The target is a DUF1257 domain-containing protein from a Chloroflexota bacterium.

Target sequence: MSHFTRVRTQFRDLDRMRTALVDLGYTVEEGAVRGYQGRQEKADIVVRTDTDFDIGFRREGESVIMVGDFWGLRINRSEFLQQVTQRYAYLTVSEQAAANGWQMTTEEVQEDGSIRLVMQRWA

Starting nanobody, numbered sequentially along the chain: EVQLVESGGGLVQAGGSLRLSCVASGIGANTDNMAWYRQPPGNERDWVATIAAGVTAYADSVKGRFTVSRDNAKNTLYLQMNSLEPEDTATYYCWDIDRKIWGQGTLVTVSS

Predicted starting complex, target first:
Amino acid sequence: MSHFTRVRTQFRDLDRMRTALVDLGYTVEEGAVRGYQGRQEKADIVVRTDTDFDIGFRREGESVIMVGDFWGLRINRSEFLQQVTQRYAYLTVSEQAAANGWQMTTEEVQEDGSIRLVMQRWA
Amino acid sequence: EVQLVESGGGLVQAGGSLRLSCVASGIGANTDNMAWYRQPPGNERDWVATIAAGVTAYADSVKGRFTVSRDNAKNTLYLQMNSLEPEDTATYYCWDIDRKIWGQGTLVTVSS
Repeated sequence: MSHFTRVRTQFRDLDRMRTALVDLGYTVEEGAVRGYQGRQEKADIVVRTDTDFDIGFRREGESVIMVGDFWGLRINRSEFLQQVTQRYAYLTVSEQAAANGWQMTTEEVQEDGSIRLVMQRWA
Repeated sequence: EVQLVESGGGLVQAGGSLRLSCVASGIGANTDNMAWYRQPPGNERDWVATIAAGVTAYADSVKGRFTVSRDNAKNTLYLQMNSLEPEDTATYYCWDIDRKIWGQGTLVTVSS
């Protein structure tokens, strides 16, 4: 009987997730996600907040799940996941581009909050 | 076993427009992280545009002329191509970044 919520995510690369979370300003560790009444659950990535509750990410098979007791957190789950997803996507695009010899020349934030990039191939 | 199927290619005069579609089908299909590539005759596949959650990216050669978009409810990726030039002639492929699978391609021919 756990108060932890578990949400399947579209993430696949835990190292890229760590980078995304750090880029957004979060403190990340390995270990146990803290929840209601001192309950804990193991995770590969633990995001510490300014509360006694953590957010975790754990690989299960080929998927990554997000784990947390969101009732006790002061973070909107949907907004948090949206921000992490966007940063993860940014890193995915940038890494793929660099690996294929593309260099970013323009980065613009659109009115809807999305990011538009323009890339040029190395000469 | 996800499959990607492109459509919308054809013959168009320079200055014209085309809209390509790529439908993802099969169990677990999604359009979360997708790209368009093109392969001009006699050349290797080359990257055109990418769309992911909250991020779009374009090769400078298509900036301002091409727009990538999607309708996730339909598992469909789009490429709107405007102001087409003969140099845009190629077979266009969609690519699922996460699954690393290609579609079959759709041919675009731009005549002068």

All structures and binding outcomes here are computed predictions, not experimental measurements.

## V55I and A59Q

In the binder's CDR2, V55 nestles among target A89, Y90, V93 and L117, and A59 touches target W102. With both changed, predicted affinity is essentially unchanged, so the starting design remains the current lead. I55 trades target V93 for Q86 and I115, while Q59 still meets W102. Isoleucine is hydrophobic and β-branched like valine, which probably explains the tolerance.

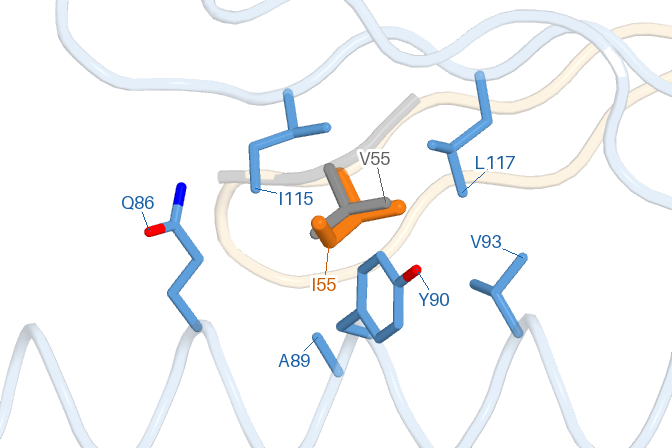
V55I beside target Q86, A89, Y90, V93, I115 and L117, with the old side chain gray, the new one orange and target residues blue. Each close-up shows one of several predicted models, with close polar atoms joined by dashes; the text follows the consensus of the predictions, so the two can differ.

## D32S, G54A and A59S

Binder D32, in CDR1, touches target Q10. G54 hydrogen-bonds through its backbone to target Q86 and I115, and A59 lies against W102. This variant is expected to be a weaker binder. S32 hydrogen-bonds to Q10 and S59 keeps W102, but A54, now touching S114, loses the Q86 bond. That loss is a plausible cause, though the changes are not separated.

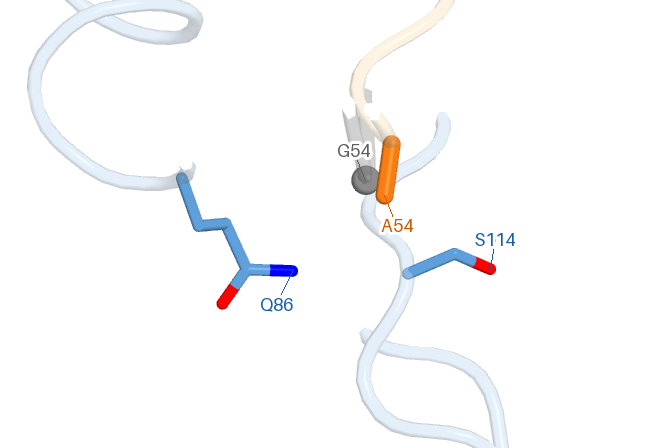
G54A with target Q86 and S114.

## G54E

Binder G54, with its bonds to target Q86 and I115, now changes alone. Predicted affinity decreases. Like alanine, glutamate touches S114 and keeps the I115 backbone bond but gives up Q86, strengthening the suspicion that this bond matters.

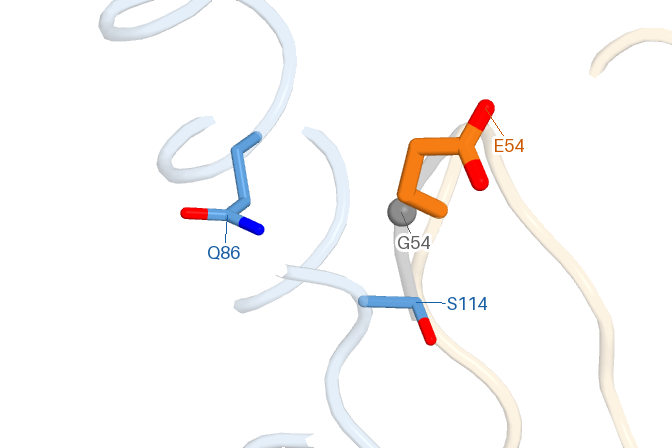
G54E with target Q86 and S114.

## A53L, A57V and Y58N

In CDR2, A53 grazes target T85, Q86 and A89, and A57 contacts L117. Binder Y58 leans on target R116 and pairs its backbone with L117 and M119. Together, the changes are predicted to weaken binding greatly. The pose shifts: L53 reaches target Q10, F11, T85 and Y88, V57 stays on L117, and N58 has no stable partner. New salt bridges form, but binder G54 loses its bonds to Q86 and I115. Disrupted backbone pairing with the target's strand is the likely cost, whichever change triggers it.

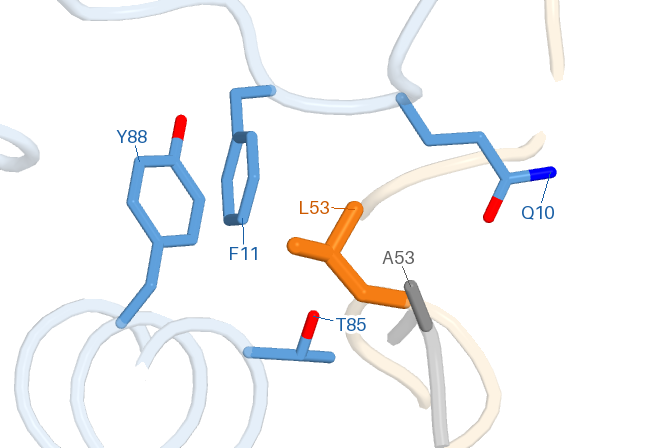
A53L with target Q10, F11, T85 and Y88, the old binder laid onto the new pose.

## V55M, A59F and W95N

Binder V55 sits between the target's helix and strand, A59 meets target W102, and W95 in CDR3 brushes target Q96. Predicted affinity decreases sharply. No reliable binding arrangement emerges, so there are no new contacts to interpret and no way to assign blame.

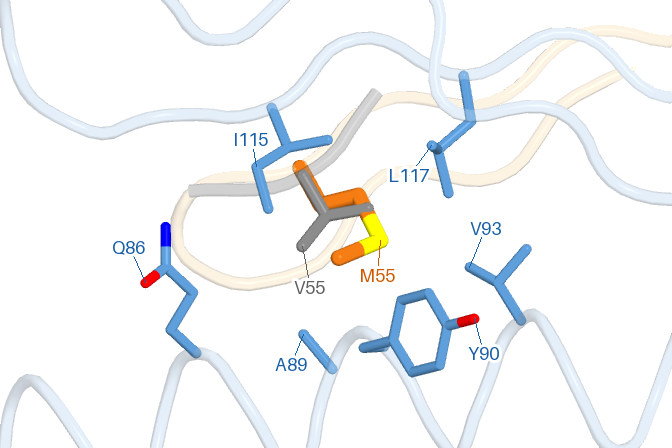
V55M with target Q86, A89, Y90, V93, I115 and L117.

## A29S, G54N and D98N

Binder A29 in CDR1 and D98 in CDR3 have no lasting target contact, while G54 bonds to target Q86 and I115. This combination is predicted to boost binding and becomes the current lead. N54 hydrogen-bonds to Q86, rests against Q86 and S114, and retains the I115 backbone bond. S29 stays free, and N98 just reaches target R12. The asparagine at 54 is the likeliest contributor, since its small amide suits a glutamine neighbor, but it is not tested alone.

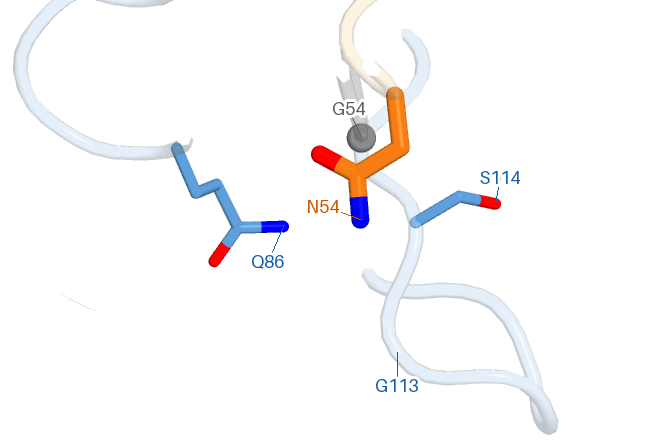
G54N with target Q86, G113 and S114.

## N54Y and T56R

Binder N54 engages target Q86, S114 and I115, and T56 pairs its backbone with I115 and L117. Changing both is predicted to diminish binding. Y54 extends to target Q82 and bonds to Q86 through its backbone, while R56 keeps the strand pairing and adds nothing. Binder V55 loses a contact with I115. Bulk at either position may be unwelcome, but the contacts do not settle it.

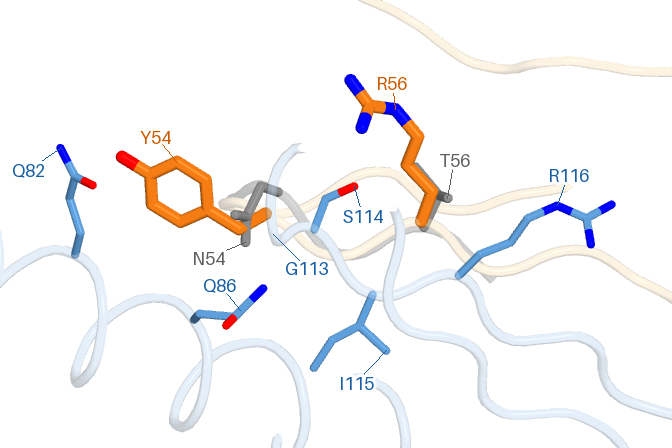
N54Y and T56R with target Q82, Q86, S114, I115 and R116.

## V55L

In the current lead, binder V55 contacts target A89, Y90, I115 and L117. With leucine there, the variant is expected to be a much weaker binder. L55 keeps those partners and adds V93, while neighboring N54 stops resting against Q86. The contacts hardly explain so large a drop. Given the tolerance of isoleucine, the site may need β-branching, which suits an extended backbone, as well as hydrophobicity.

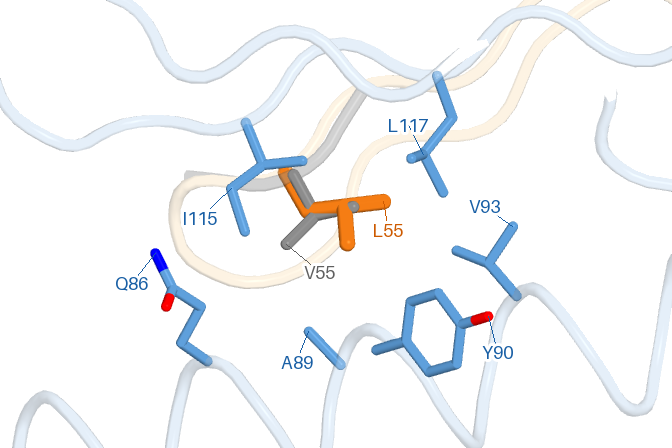
V55L with target A89, Y90, V93, I115 and L117.

## A52L

Binder A52, in CDR2, touches only A89 on the target's helix. Predicted affinity increases with leucine, and this variant becomes the current lead. L52 spans target A89, T92 and V93, probably covering nonpolar surface that alanine is too short to reach. Here the gain belongs to a single change.

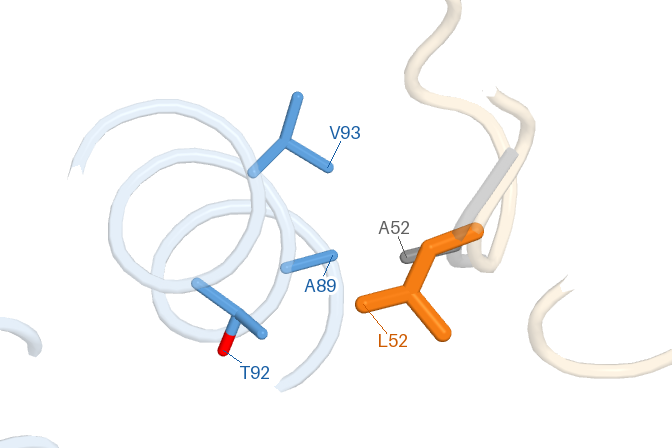
A52L with target A89, T92 and V93.

## D32F and A57V

Binder D32 only skims target Q10, and A57 lies against L117. The pair is predicted to weaken binding substantially. F32 contacts target Q10 and T85, and V57 spreads over V93, L117 and M119, while binder V55 loses Y90. Valine at 57 may crowd the interface: both variants carrying it fare poorly, although neither isolates it.

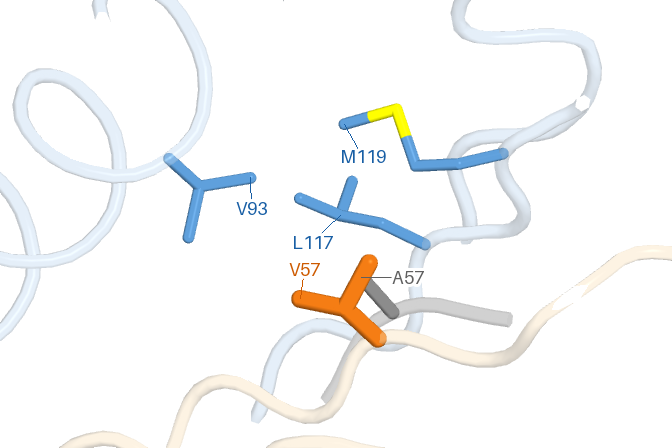
A57V with target V93, L117 and M119.

## T31L and I97N

Binder T31, in CDR1, has no persistent target partner, and I97, in CDR3, is at the fringe of target Q96. These changes are predicted to strengthen binding, and both carry forward in the current lead. Neither new side chain gains a contact. Instead, binder N33 hydrogen-bonds to target Q96, T50 meets V93, and N98 settles against R12. The benefit seems indirect, perhaps a small adjustment of the loops.

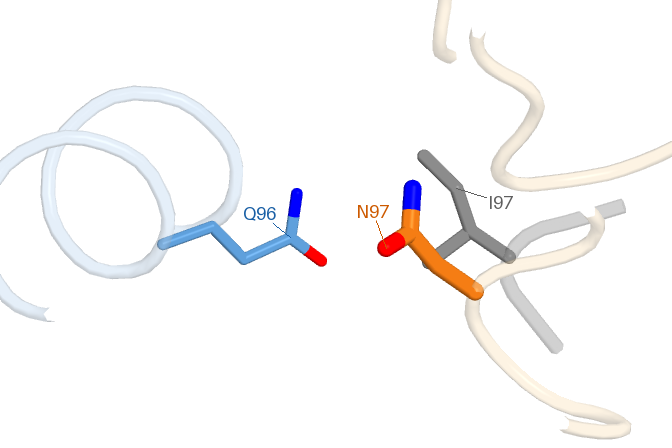
I97N with target Q96.

## N33E

Binder N33, in CDR1, hydrogen-bonds to target Q96. Glutamate leaves predicted affinity about level, and the current lead stands. E33 keeps that bond and binder D32 gains a salt bridge to target R12, but binder T50 and V55 lose V93. These effects may cancel.

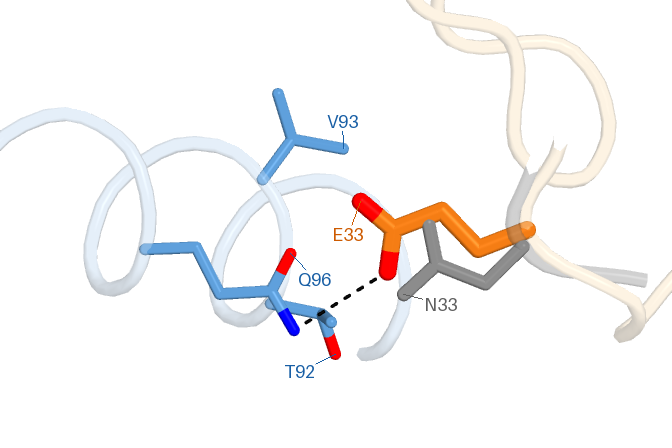
N33E with target T92, V93 and Q96.

## T50N, L52E and T56S

In CDR2, T50 touches target V93, L52 covers A89, T92 and V93, and T56 pairs with I115 and L117. The variant is expected to be a weaker binder. N50 and S56 preserve their predecessors' contacts, but E52 loses V93. A carboxylate on this largely nonpolar patch is the most plausible of the possible causes.

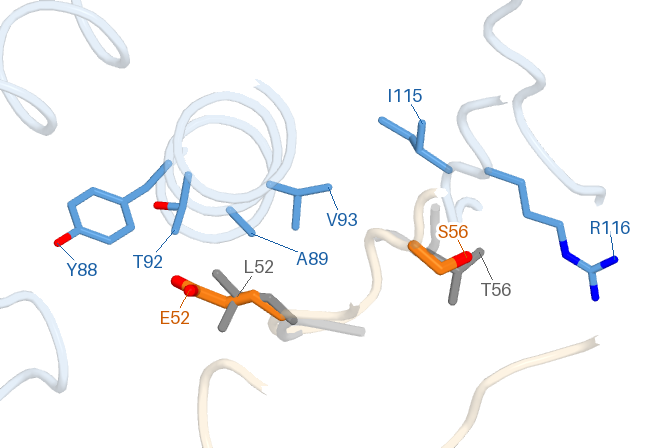
L52E and T56S with target A89, T92, V93, I115 and R116.

## Y58I

Binder Y58 lays its ring against target R116 and bonds through its backbone to L117 and M119. Predicted binding holds steady with isoleucine, so the current lead is kept. I58 contacts V118 instead of R116 and retains the backbone bonds. The strand pairing apparently matters more than the ring.

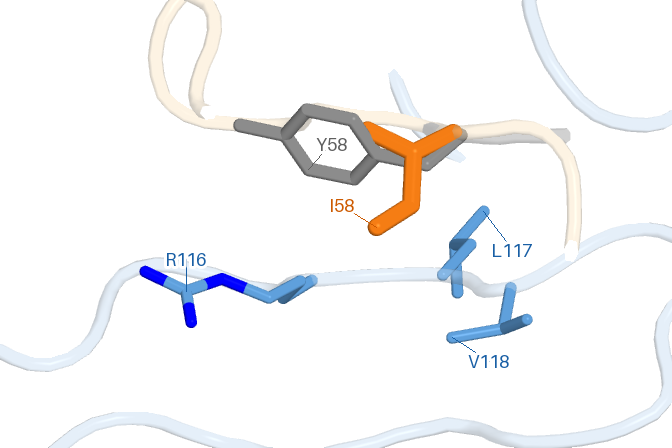
Y58I with target R116, L117 and V118.

## D32Q

Binder D32 lies at the edge of target Q10 and R12. Glutamine makes no appreciable difference to predicted affinity and is not retained. Q32 rests against Q10, suggesting that this peripheral position does not need its charge.

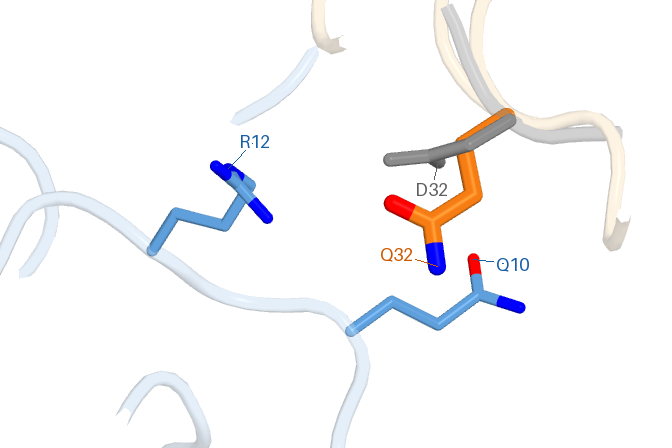
D32Q with target Q10 and R12.

## D32N, T50I and V55S

Binder D32 is near target Q10 and R12, T50 touches V93, and V55 sits among A89, Y90, V93 and L117. This variant is predicted to diminish binding severely. No dependable pose is found. Putting a small polar serine into the hydrophobic site at 55 is the natural suspect, though the other changes may contribute.

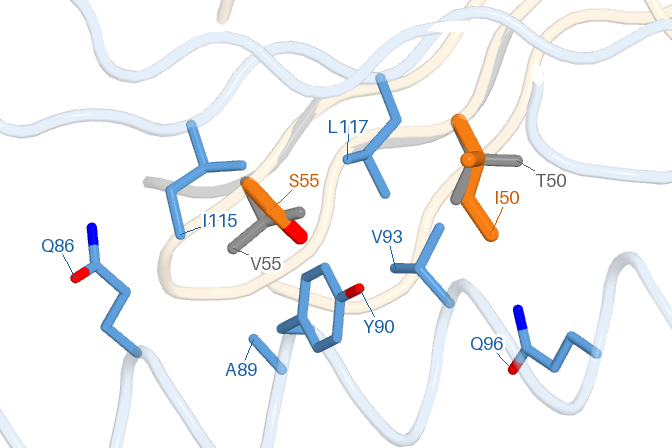
V55S and T50I with target A89, Y90, V93 and L117, the variant laid onto the earlier design's pose.

## The resulting design

The best design overall carries A29S, T31L, A52L, G54N, I97N and D98N. Its interface is confidently modelled, and it is expected to be a much stronger binder than the starting nanobody.

Final sequence: EVQLVESGGGLVQAGGSLRLSCVASGIGSNLDNMAWYRQPPGNERDWVATILANVTAYADSVKGRFTVSRDNAKNTLYLQMNSLEPEDTATYYCWDNNRKIWGQGTLVTVSS

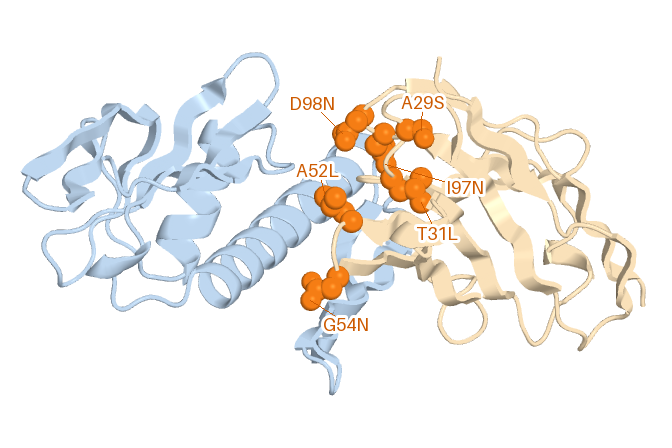
The whole final complex, with the target pale blue, the binder pale orange and side chains that differ from the start as orange spheres.

## What this target wants

The predictions favor a CDR2 that pairs with the target's strand, the backbones of binder 54, 56, 58 and 60 bonding to target I115, L117 and M119. Against the adjacent helix, they favor leucine at binder 52 to cover A89, T92 and V93, and a β-branched hydrophobe, valine or isoleucine, at 55. Asparagine at 54 appears to suit target Q86, and alanine is the safest choice at 57.

Around this core, binder 33 can be asparagine or glutamate to bond with target Q96, 58 accepts tyrosine or isoleucine, and 32 accepts aspartate or glutamine. In the framework, D46 forms a salt bridge with target R121 and W47 lies against W102 and M119, though neither is varied.

The clearest changes to avoid are leucine at binder 55 and glutamate at 54. Methionine or serine at 55, glutamate at 52 and valine at 57 are disfavored only in combination with other changes. Added contacts alone do not raise predicted affinity, particularly when the strand pairing or the fit around V55 is disturbed.